Mutating a nanobody against cytochrome c

The target is cytochrome c from Pseudomonadota: MSKLKLEVTALFVLATFTLSHLSPPAALAHKGAMGIVKERMDKFEASEKATKRIKQALSRGDTAVVIAEAEFLVSWARKMEGFFPENSNQPPSEAKDDIWLQWDKFVGAIQSFDNATQALIDDARSEDPRAIGQAFKEMTKSCKSCHRQFRED

The starting nanobody, numbered sequentially along its chain, is: QVQLVESGGGLVQAGGSLRLSCAASGFTISKVPVWWYRQAPGKEREWVAAITSYAGATWYADSVKGRFTISRDNAKNTVYLQMNSLKPEDTAVYYCNVLLKTQSGTHRHYWGQGTQVTVSA

In silico complex, binder last:
Amino acid sequence: MSKLKLEVTALFVLATFTLSHLSPPAALAHKGAMGIVKERMDKFEASEKATKRIKQALSRGDTAVVIAEAEFLVSWARKMEGFFPENSNQPPSEAKDDIWLQWDKFVGAIQSFDNATQALIDDARSEDPRAIGQAFKEMTKSCKSCHRQFRED
Amino acid sequence: QVQLVESGGGLVQAGGSLRLSCAASGFTISKVPVWWYRQAPGKEREWVAAITSYAGATWYADSVKGRFTISRDNAKNTVYLQMNSLKPEDTAVYYCNVLLKTQSGTHRHYWGQGTQVTVSA
């Protein structure tokens, strides 16, 4: 093998190496995003069920169940942002794209839900039935308000 | 100007540990959500961990749960990914990502350049 062949090989390797540094596809994260889409949809479904269990517990005066279910809802509210990474709005997601465009408003809606749910916990611990019922109504109002802004019809 | 710089990658044997850093400039990292992603050769980029702007709660992909920890040092304007019990399948370029409000009033994702992690058997 000649000296010229070795020089051409070295140049070819250098060019190949340069090309291999080019980067990342925008694409997919689709499968990771589908995983996270399912996870947040499951969390929202669990939240709906927790809300129904709170309503049932209110009718029988079971403040321990109200507190336990509301603590789950607060925990979810405080993690929710992290379940909306880039490229995570593929079907069957029902989220509006506006979430990522108006992130400060989305976080504000989460904070309103957290605050209303914490008030429900505090009122349940004081065992004031009328205050508990009103706090539950405010919590569900915050859910509906967020859905109106950020969930597809 | 907005900048994210990942560092702390390298070559490590299986079972080892690394701590990645995502140093931010031009904005306050504690005010925004931060995600770690990774991309292995020939594979699609996947999210790994998140820390929320609201409440600082953390969440992890199942593949790293219990082994990786995301944390934040507000004084250094830096987010960390502590990676323990590393496996060869953790080999990837690791990226941090944030979502920031632009001057137009909408939000946009910003990425760092990435740091390579290589885990040998």
């Amino acid at each position: 093998m000649s000296k010229l062949k070795l020089e051409v090989t070295a140049l070819f390797v250098l060019a190949t190496f340069t090309l291999s540094h080019l980067s990342p596809p925008a694409a997919l994260a689709h499968k990771g995003a589908m995983g996270i889409v399912k996870e947040r949809m499951d969390k929202f479904e669990a939240s709906e069920k927790a809300t129904k269990r709170i309503k049932q517990a209110l009718s029988r005066g079971d403040t321990a169940v109200v507190i336990a279910e509301a603590e789950f809802l607060v925990s979810w509210a405080r993690k929710m942002e992290g379940f909306f990474p880039e490229n995570s709005n593929q079907p069957p997601s029902e989220a509006k794209d506006d979430i990522w465009l108006q992130w400060d408003k989305f976080v504000g809606a989460i904070q309103s839900f957290d605050n209303a749910t914490q008030a429900l916990i505090d009122d349940a611990r004081s065992e004031d039935p009328r205050a508990i019922g009103q706090a539950f109504k405010e919590m569900t109002k915050s859910c509906k308000s967020c859905h109106r802004q950020f969930r597809e019809d | 100007q907005v900048q994210l710089v990942e560092s702390g990658g390298g070559l490590v044997q299986a079972g080892g540990s690394l701590r990645l850093s995502c140093a931010a400039s031009g904005f306050t990292i504690s005010k925004v959500p931060v995600w770690w992603y990774r991309q292995a050769p020939g594979k699609e980029r996947e999210w790994v961990a998140a820390i929320t702007s609201y409440a600082g709660a953390t969440w992890y992909a199942d593949s790293v749960k219990g082994r990786f920890t995301i944390s934040r040092d507000n004084a250094k304007n830096t987010v960390y990914l502590q990676m323990n019990s590393l496996k060869p399948e953790d080999t990837a370029v690791y990226y941090c990502n944030v979502l920031l409000k632009t001057q137009s009033g909408t939000h946009r994702h910003y990425w760092g350049q990435g740091t390579q992690v290589t885990v040998s058997a």

All structures and outcomes here are computed predictions, and none comes from an experiment.

1. Q: The starting design is the first template, the design against which a trial is judged. What does T52K, in the binder's CDR2, do?

A: It is predicted to be strongly deleterious and is dropped. The threonine rests against target K79 and E81, whereas the lysine variant cannot be placed on the target reliably. A long, positive side chain may be hard to accommodate beside K79, though no dependable contacts are available to confirm this.

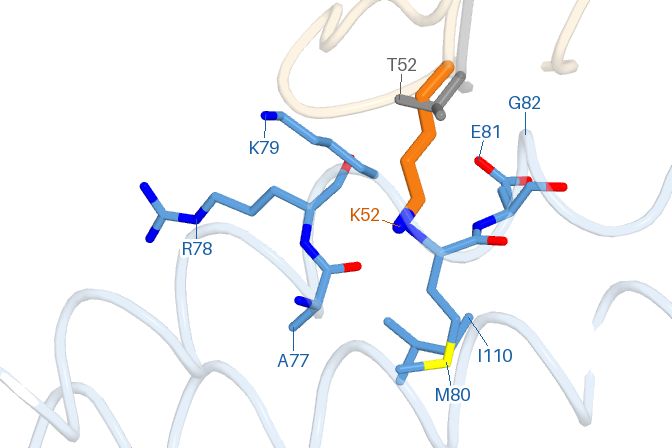
T52K is laid onto the earlier pose near target R78, K79 and E81, with the old side chain gray, the new one orange and target residues blue. These views use one predicted model apiece and draw its polar contacts as dashes; only those that persist from model to model count as bonds in the text.

2. Q: How does Y54R, also in CDR2, fare?

A: It is a far poorer predicted binder, so the template stays. Binder Y54 lies against target R78, I110, Q111 and D114, hydrogen bonding to D114 and, through its backbone, to E81. With arginine, the binding geometry becomes uncertain. Losing the ring and bringing positive charge toward R78 probably outweigh any attraction to D114.

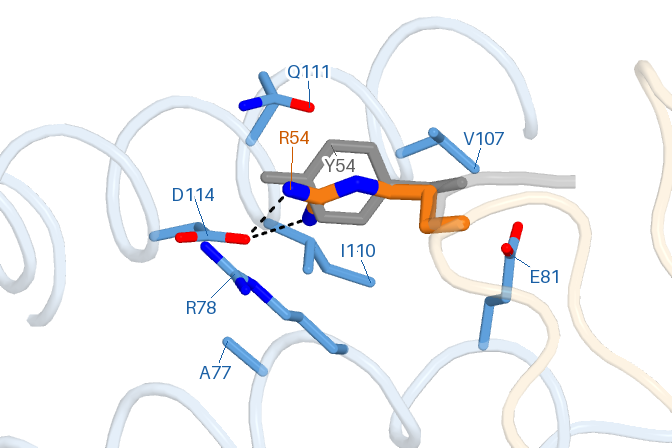
Y54R is shown with target R78, E81, I110, Q111 and D114.

3. Q: What follows from W35I in the binder's CDR1?

A: It is expected to hurt badly and is discarded. The tryptophan covers target F84, P85 and W103 and hydrogen bonds to the backbone of G82. No trustworthy arrangement emerges for the variant. Isoleucine is hydrophobic too, but has neither a broad ring nor a side-chain hydrogen bond donor, and either could matter here.

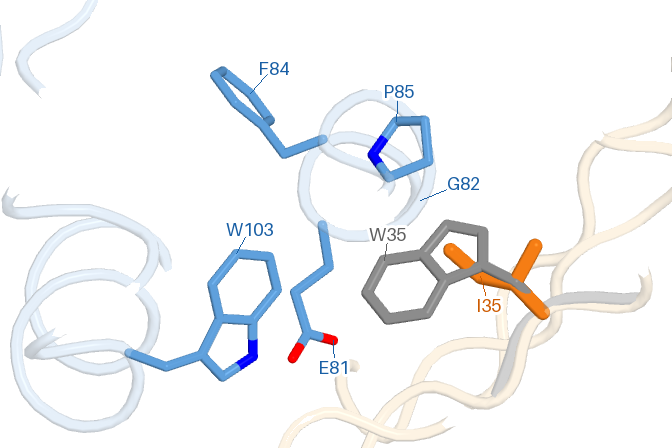
W35I is laid onto the earlier pose beside target G82, F84, P85 and W103.

4. Q: What is the effect of H109F in the binder's CDR3?

A: It is predicted to be beneficial, and the variant becomes the template. Histidine contacts only target E86, while phenylalanine keeps that contact and also reaches P85 and W100. A nonpolar ring plausibly suits the proline and tryptophan surfaces better than a polar one.

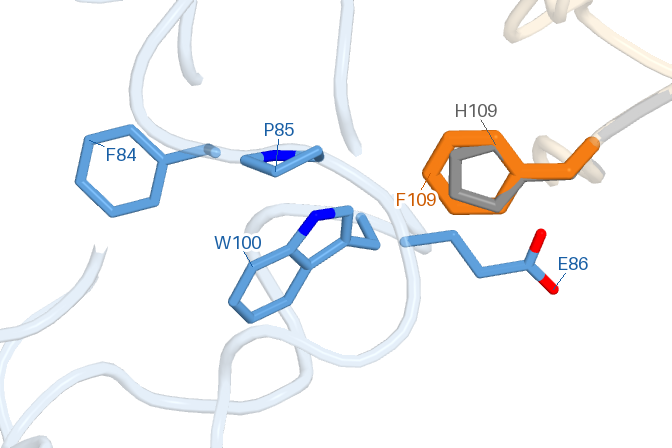
H109F is shown with target P85, E86 and W100.

5. Q: How do P33V in CDR1 and H107Y in CDR3 perform together?

A: The pair comes out ahead in the prediction, and both join F109 in the template. Binder P33 touches only target W103 in the preceding template; valine touches E81 as well, and binder W35 gains contact with target G82. Like the histidine, binder Y107 lies along target L101, Q102, W103 and D104, but it trades hydrogen bonds to the L101 and W103 backbones for bonds to the side chain and backbone of D104. Closer packing and a hydroxyl suited to aspartate could both help, and the trial cannot separate them.

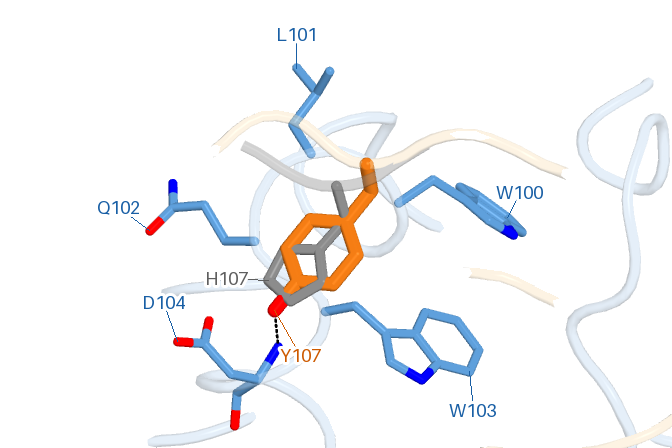
H107Y is shown with target L101, Q102, W103 and D104.

6. Q: What happens with V33L in CDR1?

A: It is expected to hurt, so valine stays. Leucine retains the contacts with target E81 and W103 and adds G82. However, binder W35 loses G82, and binder Y54 no longer rests against target D114. The larger side chain may crowd its neighbors, gaining a contact at their expense.

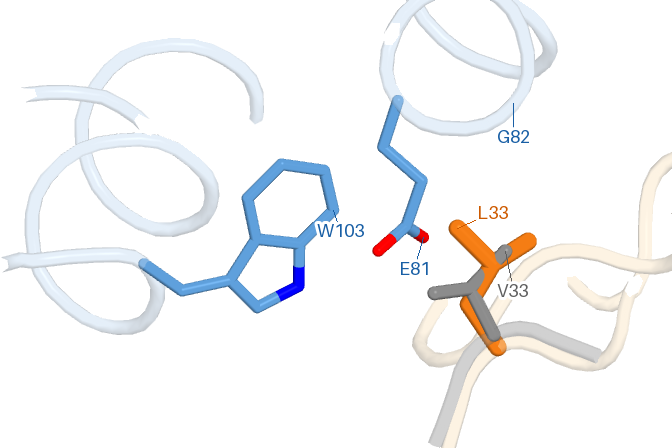
V33L is shown with target E81, G82 and W103.

7. Q: What is the result of combining A57W and W59N in CDR2?

A: The variant is a poorer predicted binder and is set aside. Binder W57 touches the same target residues as alanine, R78 and K79, so its bulk finds no new partner. Binder N59 keeps target F83 but loses I36, and binder W35, Y107 and F109 also shed contacts. Putting a small polar group on a hydrophobic patch is a plausible cost, although either mutation could be responsible.

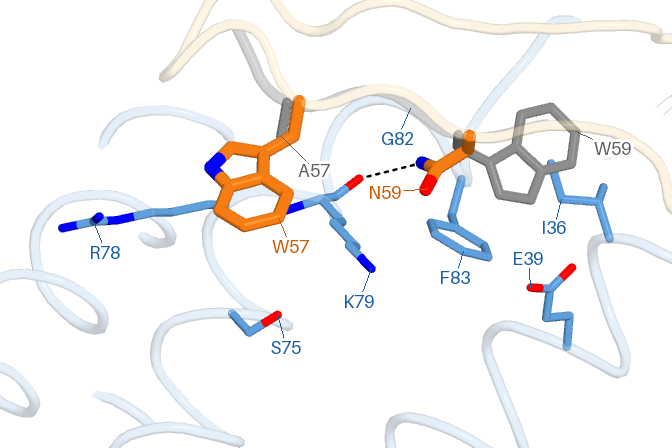
W59N and A57W are shown with target I36, R78, K79 and F83.

8. Q: How does the template respond to Y107T with F109L, both in CDR3?

A: This pair comes out behind in the prediction, and neither is kept. Threonine gives up the tyrosine's contacts along target L101 to D104, making only a hydrogen bond to the W100 backbone. Leucine holds target E86 but loses P85 and W100, and binder W111 loses its hydrogen bond to E86. Both smaller side chains seem to cover too little surface, with their shares of the cost unknown.

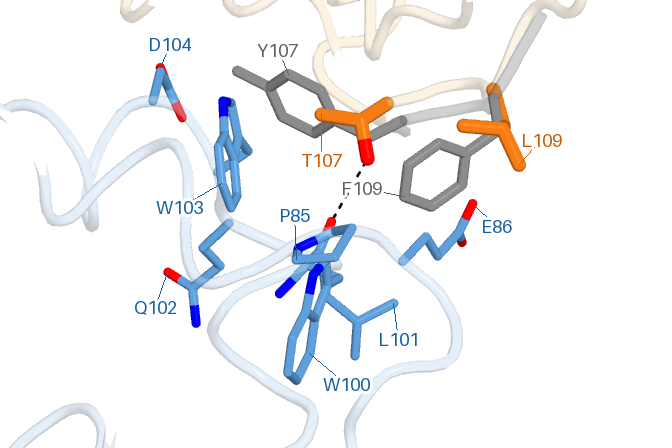
Y107T and F109L are shown with target P85, E86 and W100 through D104.

9. Q: What does S53K do in CDR2?

A: It is predicted to be neutral, and the template keeps serine. Serine hydrogen bonds to target E81 through both backbone and side chain, while lysine only grazes E81, V107 and Q111. Binder Y54 switches its hydrogen bond from target D114 to Q111, and binder Y37 gains one to the target's E86 backbone. These new bonds may offset the losses.

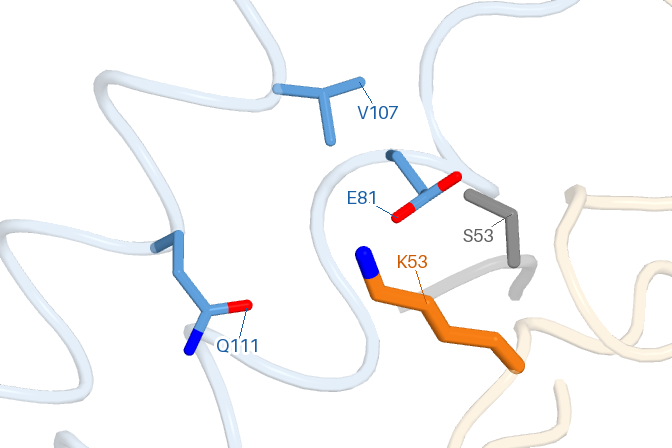
S53K is shown with target E81, V107 and Q111.

10. Q: What comes of pairing T52Q in CDR2 with Y107H in CDR3?

A: The combination is predicted to be strongly deleterious and is not carried forward. In this template, binder T52 hydrogen bonds to the target's R78 backbone and touches K79 and E81. Glutamine bonds to the backbones of both R78 and K79, but binder W59 loses target I36. Histidine bonds to the target's L101 backbone and still touches W103 and D104, yet lacks the tyrosine's bonds to D104. That loss, or a longer residue displacing CDR2, could contribute, but the contacts do not fully explain so large a drop.

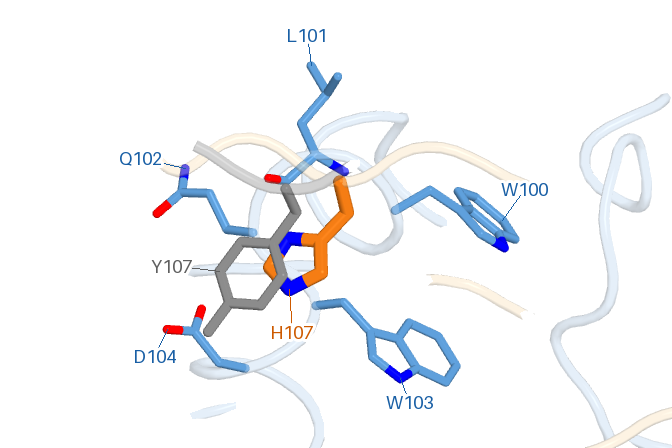
Y107H is shown with target L101, Q102, W103 and D104.

11. Q: How do K101Q and F109L, both in CDR3, fare together?

A: They are expected to hurt greatly, and the template is unchanged. Binder K101 forms a salt bridge with target D104, whereas uncharged glutamine finds no lasting partner. Leucine again keeps only target E86, and binder W111 again loses its bond there. The drop is larger than in trial 8, which shares F109L, suggesting that the salt bridge matters, although K101Q is not tested alone.

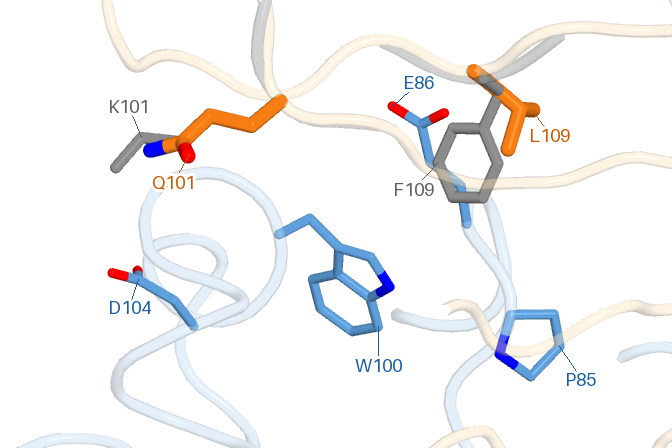
F109L and K101Q are shown with target P85, E86, W100 and D104.

12. Q: What is the outcome of W59F in CDR2 with Y107E in CDR3?

A: The variant comes out behind in the prediction and is dropped. Phenylalanine keeps target F83 but exchanges I36 for K79 and G82. Glutamate touches target W100, L101 and W103 and bonds to the W103 backbone, but places a negative charge near D104, where tyrosine makes hydrogen bonds. Repulsion is a reasonable explanation, though the change at binder position 59 may also count.

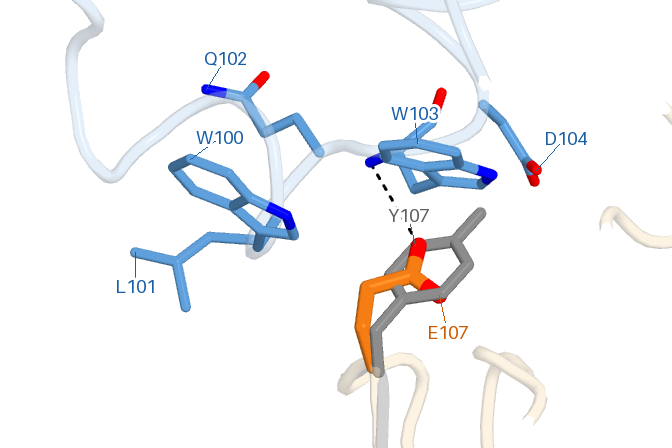
Y107E is shown with target W100, L101, W103 and D104.

13. Q: What happens when Y54K in CDR2 accompanies Y107W in CDR3?

A: The result is a poorer predicted binder, so both tyrosines stay. Lysine merely brushes target Q111, abandoning the contacts with R78, E81, I110 and D114. Tryptophan still lies against target L101, W103 and D104, but loses Q102 and the hydrogen bonds to D104. The lysine's losses echo trial 2, though neither mutation can be singled out.

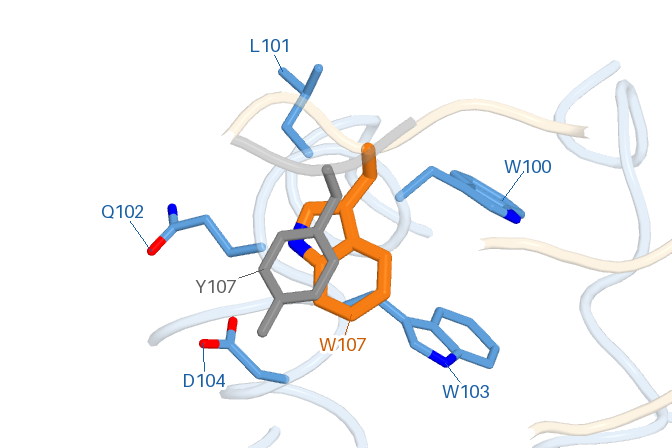
Y107W is shown with target L101, Q102, W103 and D104.

14. Q: How does V33N in CDR1 perform alongside T58I in CDR2?

A: The pair is predicted to be deleterious and is left behind. Asparagine keeps target E81 but loses W103, whose ring probably prefers a nonpolar neighbor. Binder T58 only skims target K79, and isoleucine makes no consistent contact. Binder position 33 looks the likelier cause, but it is not isolated.

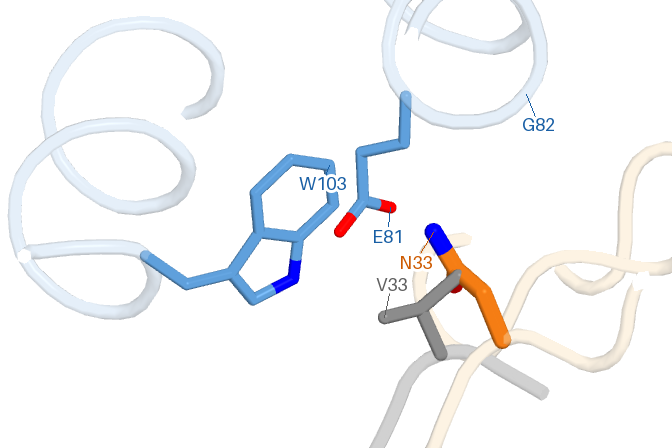
V33N is shown with target E81, G82 and W103.

15. Q: What is the effect of L99A in CDR3?

A: It is expected to hurt, and leucine is retained. Leucine sits against target W103, which alanine scarcely reaches. Binder Y107 also loses its contact with target Q102 and its hydrogen bonds to D104. The leucine may therefore both cover W103 and help hold CDR3 in position.

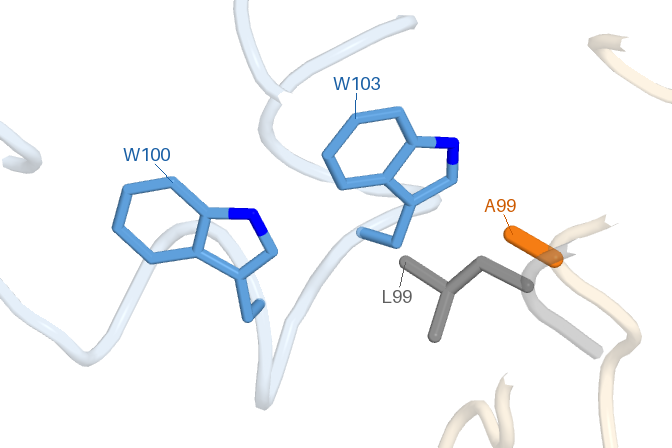
L99A is shown with target W100 and W103.

16. Q: What does F109Q do in CDR3?

A: It comes out behind in the prediction, so phenylalanine stays. Glutamine touches target E86 but misses P85 and W100, and binder W111 loses its hydrogen bond to E86. Histidine, leucine and glutamine all fall short of those nonpolar surfaces, suggesting that a hydrophobic ring fits best.

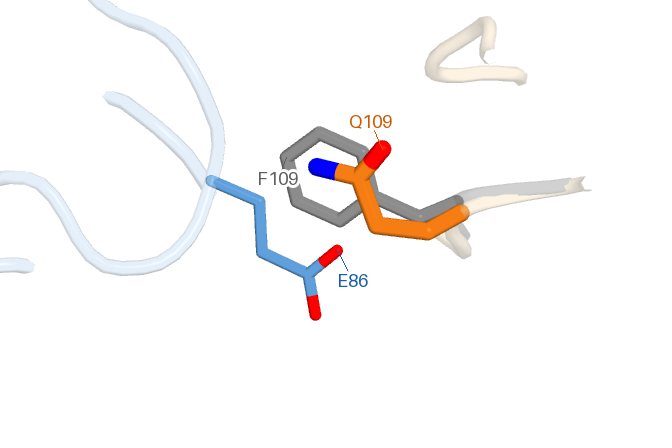
F109Q is shown with target E86, with the old binder laid onto the new pose.

The best design overall is the template from trial 5, carrying P33V, H107Y and H109F. It is a far better predicted binder than the start, and its interface is modelled with confidence: QVQLVESGGGLVQAGGSLRLSCAASGFTISKVVVWWYRQAPGKEREWVAAITSYAGATWYADSVKGRFTISRDNAKNTVYLQMNSLKPEDTAVYYCNVLLKTQSGTYRFYWGQGTQVTVSA

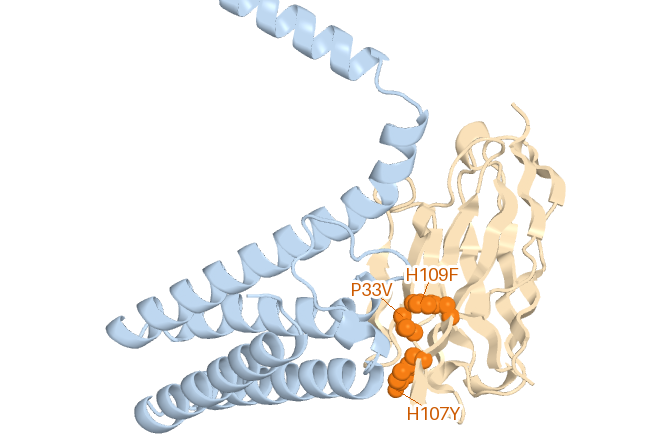
The final complex has the target in pale blue, the binder in pale orange and the side chains that differ from the start as orange spheres.

Against this target, the predictions favor covering the surface around target P85, W100 and W103 with binder W35, F109 and L99, plus a compact nonpolar residue such as valine at 33. Target D104 appears best served by a tyrosine at binder 107 and a positive charge at 101, though the evidence for both comes from paired mutations. In CDR2, they favor a small threonine at 52, tyrosine at 54 reaching between target R78 and D114, and probably tryptophan at 59 over target I36 and F83. Binder position 53 tolerates lysine without gain.

The predictions argue against long or positive side chains at binder 52, positive ones at 54, extra bulk at 33, and smaller replacements at 35, 99 or 109. More tentatively, they also disfavor an acidic residue facing target D104.